# Reading a minibinder interface on a haloarchaeal NAD-binding protein

The target is an NAD-binding protein from Haloarculaceae, possibly one domain of it: MRLRQERLDGDSRDGAGEYVVLGGGRLGASIARRLRAAGHAVTLVDERQDATDLPGVCGDPSDRRVLARAGLSERSTVVVATRRDRRNLLVAQLVRTRFAVREVLVLVNTPDRRDLVAETGHEPVCVTSVVSEAVTERLDGLSTDRERAG

The starting design is a 71-residue minibinder: NNKKKKKKKISREKAEKLAEKFKDVFTEDGEGEEAIKELKLSLELMIEWLENKYDEESIEILKEIKKELLK

Structure prediction before any mutation:
Amino acid sequence: MRLRQERLDGDSRDGAGEYVVLGGGRLGASIARRLRAAGHAVTLVDERQDATDLPGVCGDPSDRRVLARAGLSERSTVVVATRRDRRNLLVAQLVRTRFAVREVLVLVNTPDRRDLVAETGHEPVCVTSVVSEAVTERLDGLSTDRERAG
Amino acid sequence: NNKKKKKKKISREKAEKLAEKFKDVFTEDGEGEEAIKELKLSLELMIEWLENKYDEESIEILKEIKKELLK
């Protein structure tokens, strides 16, 4: 909290690997763009990274040699965003165990697996729940607007 | 240097449940050798992660369960 109030100390503000987004295609690129627009340093690791305007590594994020080029460190916050829960779990375990990353956020496509991800020390984000909530909120807004506009 | 943390214990029942959840994740869309390789690596990494948090007896239970799952 107070770190953001100390504007004069640009210690390692431009340090590599502040955020690293692993996989996800268009979703992963969208996450990376939002983080970059918010002023963060972001590295994208994706098989289509070279088709984006984002800095990063073109390759499979489950490949240890590709991960080795991503600048991962204990200061990195990693987002694992591939399409398959098994890949996301494996990659999260790799970066935490073999690359010493402390903060790993893992996209989960199957809600039942949220607890497993949390039990293994990662922070889950359930894609299905997020999308479902967003859609129902929009639909509730339409119903409310019709009643009020009436 | 720092204070030693007490290592946790895991019951066999909880260890079996955790391992089955891993197996389900890796075999749900089951593809032969690739899925098995990924499951094996995932269980190895999970056990390695837990070695600093759980006592030796608990880690041995997890290793036994891993062997049973990977036959």

The site is mostly helical. One stretch of the target presents Leu89, Leu90, Gln93, Leu94 and Thr97, flanked by Arg84, Arg86, Arg96 and Arg98. A second presents Leu116 and Thr120 among the charged Asp112, Arg113, Asp115 and Glu119. The binder meets them with two helices and a connecting loop. Throughout, residues numbered 84 and above are the target's, and lower numbers are the binder's.

All structures and binding changes here are computed by a model, not measured. Each variant is built from and compared with the reference, the best design up to that point.

## The two helices and their connecting loop

The first variant combines K21E and V25Q on helix 1, where Lys21 rests against the target's Leu116 and Val25 against Arg86 and Arg113. It scores far below the starting design, and the model cannot place it reliably. Losing a compact nonpolar group at 25 may be costly, as may bringing an acid near the target's Asp115 and Glu119, but the pair does not separate these effects.

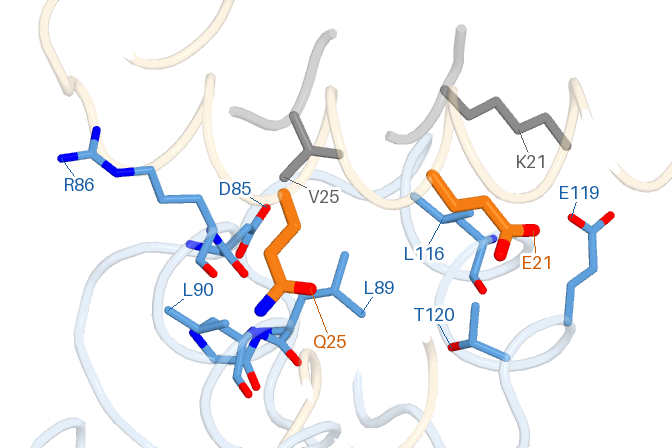
V25Q and K21E laid onto the reference pose near the target's Arg86, Leu89 and Leu116, with old side chains in gray, new ones in orange and target residues in blue. Each close-up shows one of several predicted models, with close polar atoms joined by dashes; the text counts only contacts that most of the models share.

Next come D29E and E38Y. Asp29, in the loop, only grazes the target's Arg86, while Glu38 on helix 2 forms a salt bridge with that arginine and lies against Leu90. Together the substitutions are expected to hurt. Glu29 gains salt bridges to Arg84 and Arg113 and hydrogen bonds involving the backbone, whereas Tyr38 keeps only the Leu90 contact. The lost charge pair with Arg86 plausibly outweighs the loop's gains.

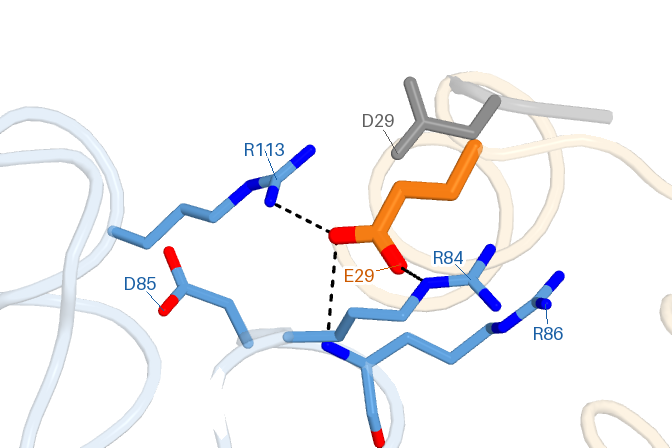
D29E beside the target's Arg84, Asp85, Arg86 and Arg113.

L45E changes a helix 2 leucine that nestles among the target's Gln93, Leu94, Thr97 and Arg98. The variant scores far below the reference and has no trustworthy bound arrangement. Although Arg98 is nearby, a carboxylate here probably gives up water and nonpolar packing without adequate compensation.

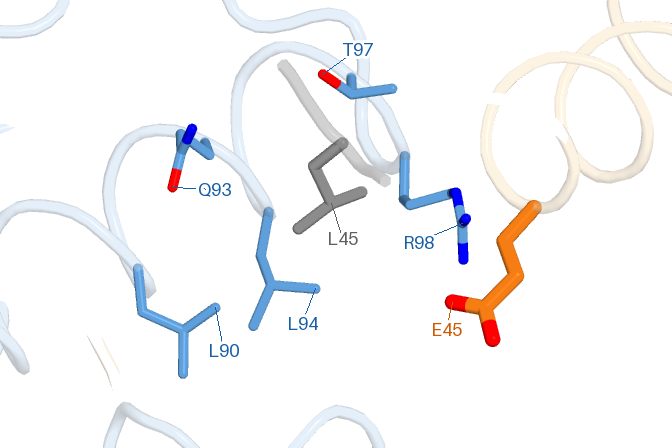
L45E laid onto the reference pose among the target's Leu90, Gln93, Leu94, Thr97 and Arg98.

G32D replaces a loop glycine that makes no lasting contact with the target. This substitution is expected to help, and the variant becomes the reference. Asp32 makes no lasting contact either, though the binder's Trp49 now reaches Thr120. The contacts offer no direct explanation; aspartate may restrict the loop or suit the positive charge of the site.

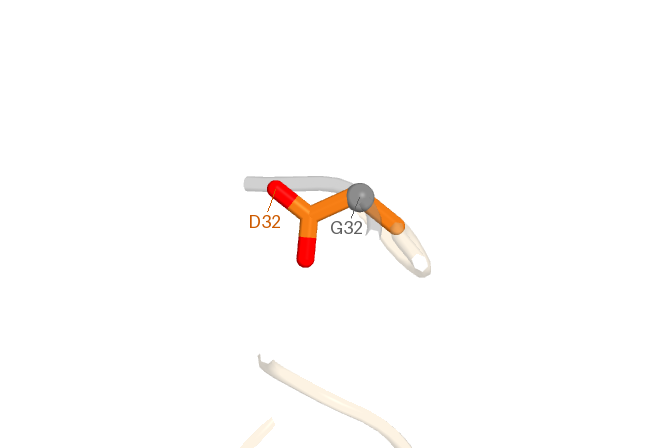
G32D, with no target residue close enough to be drawn.

## Around Leu89, Leu90 and Leu116

F22I and F26W alter both phenylalanines of helix 1. Phe22 spans the target's Leu89, Gln93, Leu116 and Thr120, and Phe26 covers Arg86, Leu89 and Leu90. The result scores far below the reference. Ile22 touches only Leu116, Trp26 loses Leu90, and helix 2 gives up several contacts while gaining one. The larger indole may fit poorly against the leucines, though the two changes cannot be judged separately here.

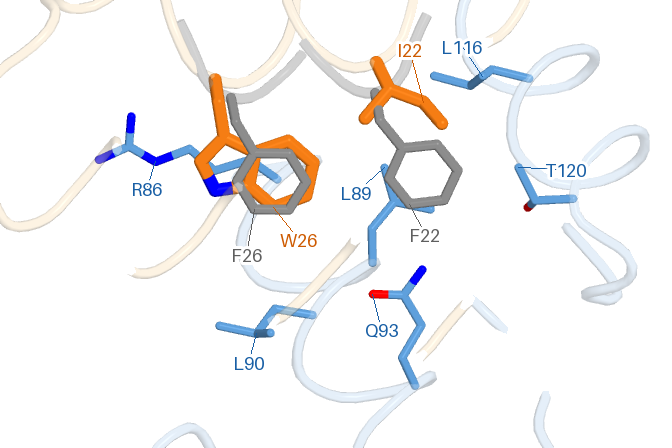
F22I and F26W facing the target's Arg86, Leu89, Leu90, Gln93, Leu116 and Thr120.

Another variant pairs L18A with E28Y. Leu18 skims the target's Leu116 and Glu119, and Glu28 forms a salt bridge from the loop to Arg113. This pair is expected to hurt greatly, and no dependable pose emerges. Tyrosine cannot supply the negative charge, and alanine may leave helix 1 with too little nonpolar support.

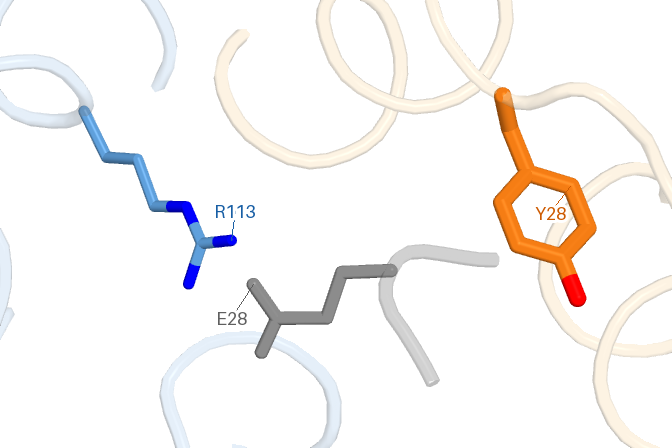
E28Y laid onto the reference pose next to the target's Arg113.

K21E returns, now with L45F, changing the lysine on the target's Leu116 and the leucine among Gln93, Leu94, Thr97 and Arg98. The variant scores below the reference. Glu21 still touches Leu116, and Phe45 keeps the leucine's partners while adding Leu90. Extra contact evidently need not mean a better fit: the ring may crowd its site, or the acid may be repelled. Since K21E permits a pose here, suspicion in the first variant shifts toward V25Q.

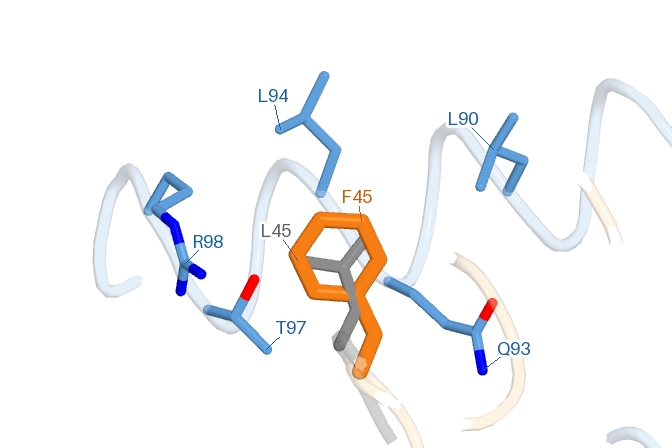
L45F among the target's Leu90, Gln93, Leu94, Thr97 and Arg98.

## In and beside the loop, near Arg84 and Arg113

D29E is now tested alone, in a reference whose Asp29 forms a salt bridge with the target's Arg84. It scores about level, so the reference stays. Glu29 makes the same bridge, suggesting that either acid can reach. This also points to E38Y as the likelier liability in their earlier pairing.

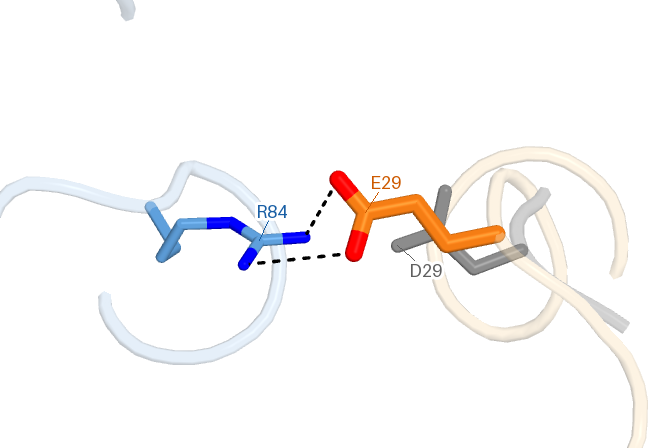
D29E next to the target's Arg84.

V25E and M46T change the valine lying against the target's Arg86 and Arg113 and a helix 2 methionine that brushes Gln93. A large drop in binding is predicted, and the model finds no convincing placement. An acid between two arginines looks attractive, but valine may be using the nonpolar stems of their side chains. Both polar replacements at 25 accompany large losses, although neither is tested alone, and threonine could also weaken helix 2.

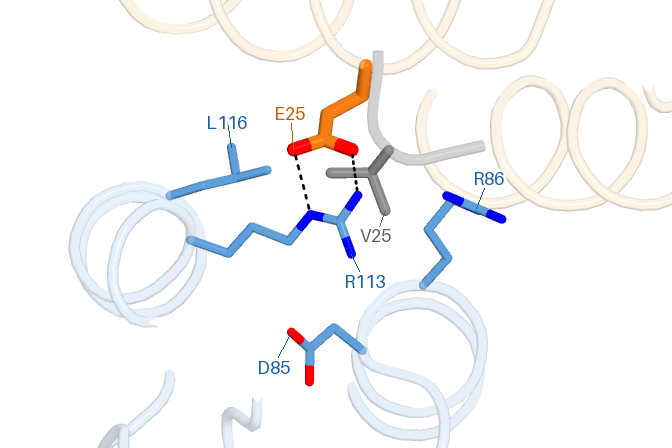
V25E near the target's Asp85, Arg86, Arg113 and Leu116.

E28Y by itself replaces the glutamate paired with the target's Arg113. It is expected to hurt. Tyr28 hardly meets the arginine, the Asp29 bridge to Arg84 disappears, and Trp49 loses Thr120 and Gly121. The acid at 28 therefore seems to help position the loop. The drop is smaller than with L18A included, implying that alanine added its own cost.

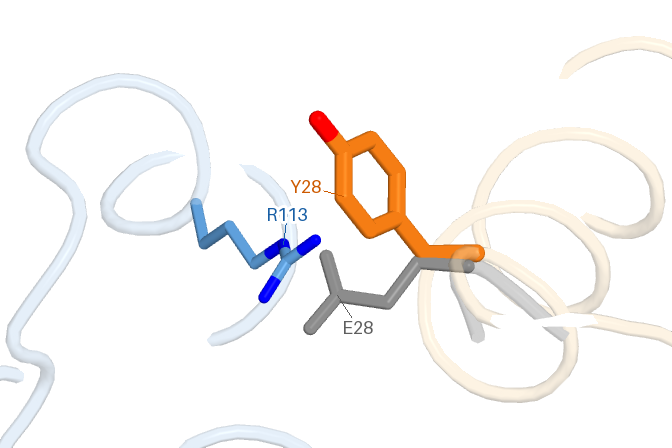
E28Y beside the target's Arg113.

E28D and D29N modify the two loop acids that pair with the target's Arg113 and Arg84, respectively. This variant scores much the same as the reference and is not adopted. Asp28 preserves its salt bridge, while Asn29 only grazes Arg84, and Trp49 again loses Thr120 and Gly121. Of the two loop bridges, the one to Arg113 appears to matter more.

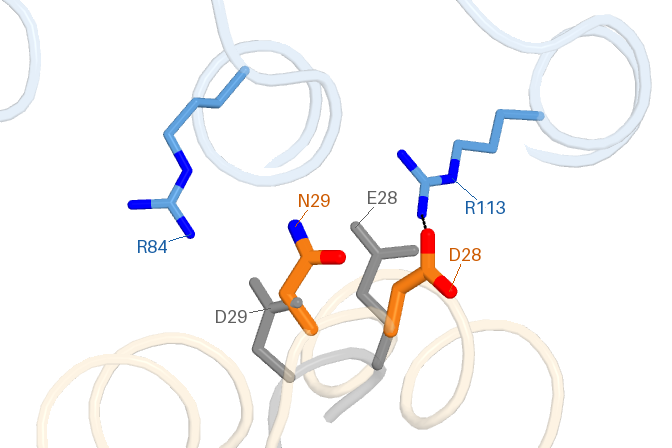
E28D and D29N with the target's Arg84 and Arg113.

## Along the helical faces

E34L and W49Y lie toward opposite ends of helix 2. Glu34 has no persistent target partner, while Trp49 contacts Arg96, Thr97, Thr120 and Gly121. The variant scores above the reference and replaces it, carrying both substitutions forward with G32D. Leu34 lightly touches Arg86, Tyr49 keeps all the tryptophan's partners but Thr97, and Leu45 loses Arg98. The contacts do not explain the gain; a smaller ring might sit more easily, or leucine might steady the helix.

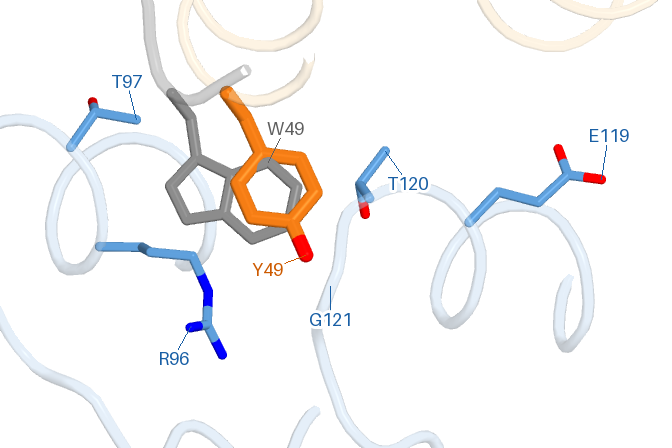
W49Y beside the target's Arg96, Thr97, Glu119, Thr120 and Gly121.

L18I swaps the leucine at the fringe of the target's Leu116 and Glu119 for its isomer. The substitution is expected to hurt. Ile18 stays just as peripheral, and the binder even gains contacts, including a salt bridge from Lys14 to Glu119. These do not account for the loss, which might reflect how the branched side chain fits among its binder neighbors.

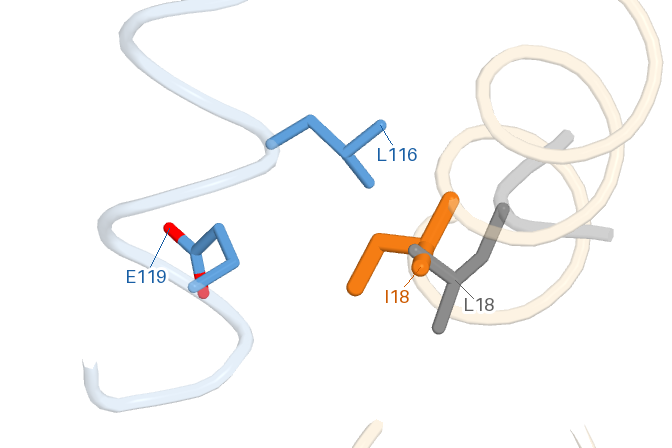
L18I near the target's Leu116 and Glu119.

K21R keeps the positive charge on the residue that leans on the target's Leu116. Little change in binding is predicted, and the reference stands. Arg21 retains Leu116 and adds a salt bridge to Asp115 and a hydrogen bond to the Asp112 backbone. Such exposed interactions compete with water, which may limit their value.

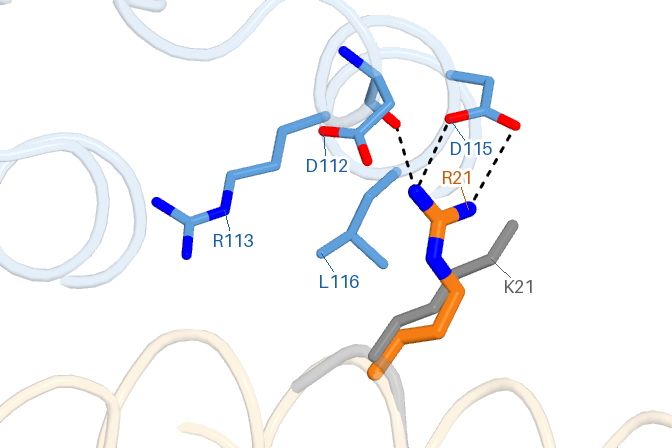
K21R among the target's Asp112, Arg113, Asp115 and Leu116.

F26I and S42P replace the ring covering the target's Arg86, Leu89 and Leu90 and the serine hydrogen-bonded to Gln93. The pair scores far below the reference, with no reliable complex to inspect. Isoleucine offers less surface than phenylalanine, and proline both removes the hydroxyl and tends to disrupt a helix. Either could be responsible.

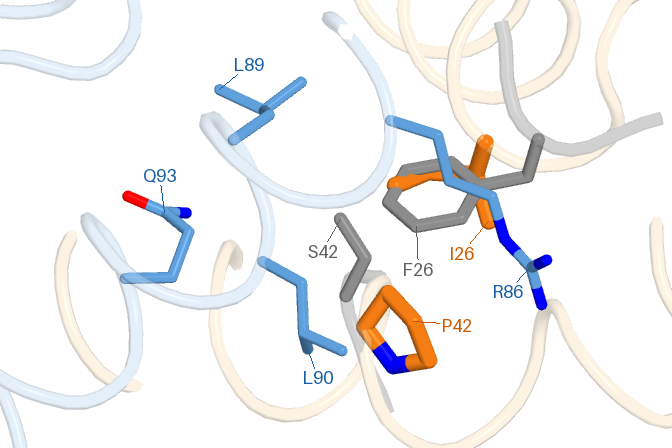
F26I and S42P laid onto the reference pose near the target's Arg86, Leu89, Leu90 and Gln93.

## Helix 1 and the loop, from Leu116 to Arg84

L18I is next combined with F22I. Leu18 skims the target's Leu116 and Glu119, while Phe22 contacts Leu89, Leu116 and Thr120. The combination is expected to help and becomes the reference. Ile18 remains marginal, and Ile22 touches only Leu116. Elsewhere Lys21 pairs with Glu119, Leu45 regains Arg98 and Glu48 meets Thr97, while Tyr49 leaves Thr120 and Gly121.

Because L18I alone scores below the same reference, F22I makes the difference in this setting. The isoleucines lie a helical turn apart and may let the binder settle differently. The result also casts suspicion on F26W in its earlier pairing with F22I, though the background differs.

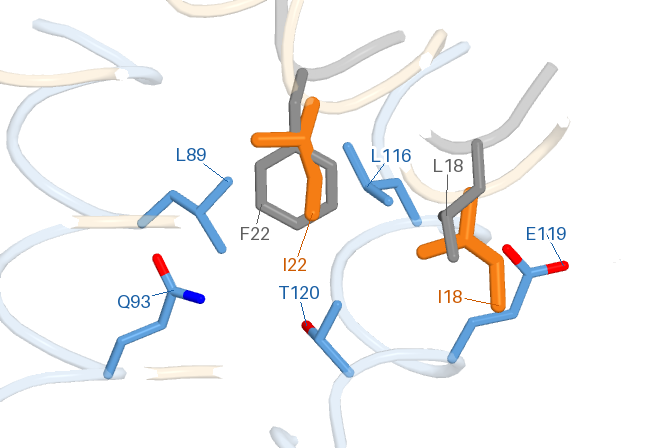
F22I and L18I facing the target's Leu89, Gln93, Leu116, Glu119 and Thr120.

K21R and D29E are then made together. Lys21 now touches the target's Leu116 and pairs with Glu119, and Asp29 pairs with Arg84. This variant scores above the reference and takes its place. Arg21 keeps Leu116 but trades Glu119 for Asp115 and the Asp112 backbone, while Glu29 maintains the Arg84 bridge. Each substitution was roughly neutral in an earlier background, so the gain may depend on their combination or on the repacked helix 1.

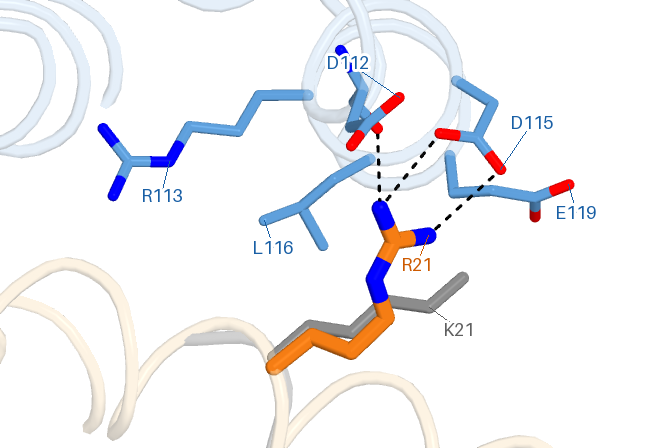
K21R with the target's Asp112, Arg113, Asp115, Leu116 and Glu119.

I22V and E28D each remove one carbon, from the isoleucine on the target's Leu116 and the glutamate paired with Arg113. The variant scores far below the reference. Both contacts survive, but Arg21 loses Asp115, Val25 loses Leu89 and Met46 loses Gln93, while Ser42 and Tyr49 gain hydrogen bonds. Since E28D was tolerated earlier alongside D29N, valine leaving too little bulk at 22 is the likelier cause, though it is not isolated.

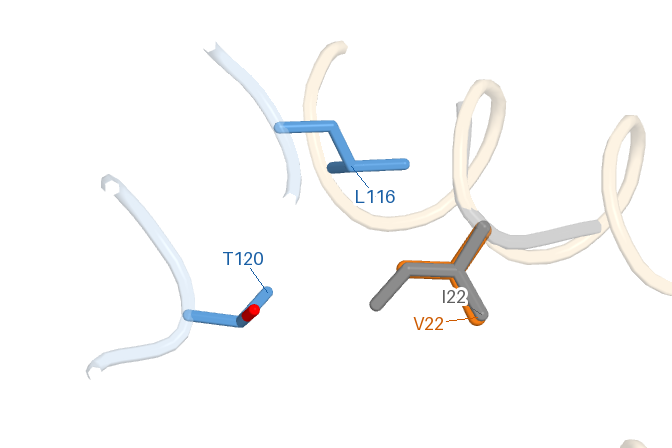
I22V near the target's Leu116 and Thr120.

## The interface as a whole

The best design overall carries L18I, K21R, F22I, D29E, G32D, E34L and W49Y. It scores far above the starting design, and its interface is predicted with confidence.

Its sequence is: NNKKKKKKKISREKAEKIAERIKDVFTEEGEDELAIKELKLSLELMIEYLENKYDEESIEILKEIKKELLK

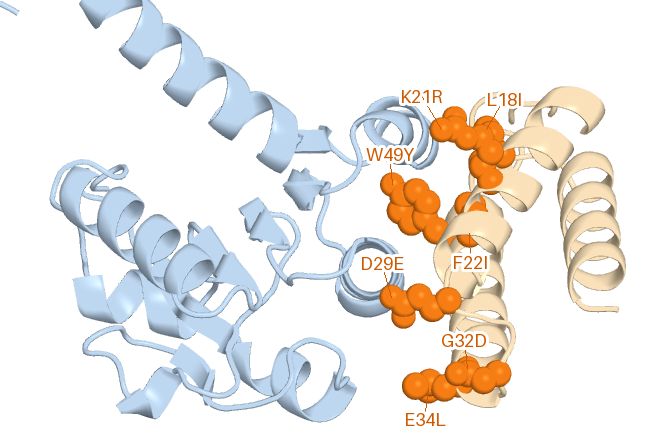
The whole final complex, with the target in pale blue, the binder in pale orange and the side chains that differ from the start as orange spheres.

The predictions favor a nonpolar center: binder Val25 and Phe26 over the target's Arg86 and Leu89, Phe26 and Leu41 on Leu90, and Leu45 among Gln93, Leu94, Thr97 and Arg98. Isoleucine at 22 suits Leu116 when paired with Ile18. Tyrosine at 49 fits beside Arg96, though its benefit is not separated from that of Leu34.

Around this center, they favor complementary charges. Binder acids at 28, 38 and 48 meet the target's Arg113, Arg86 and Arg98, with a more dispensable one at 29 for Arg84. Arg21 and Lys14 face Asp115 and Glu119, and Asp32 is expected to help without a steady contact.

The clearest changes to avoid are an acid at 45 and tyrosine in place of the acid at 28. Evidence from paired substitutions also argues against polar residues at 25, resizing Phe26, shrinking 18 to alanine or 22 to valine, losing the acid at 38, and placing an acid at 21 or proline at 42. On this target, the predictions favor well-fitted side chains over simply adding contacts.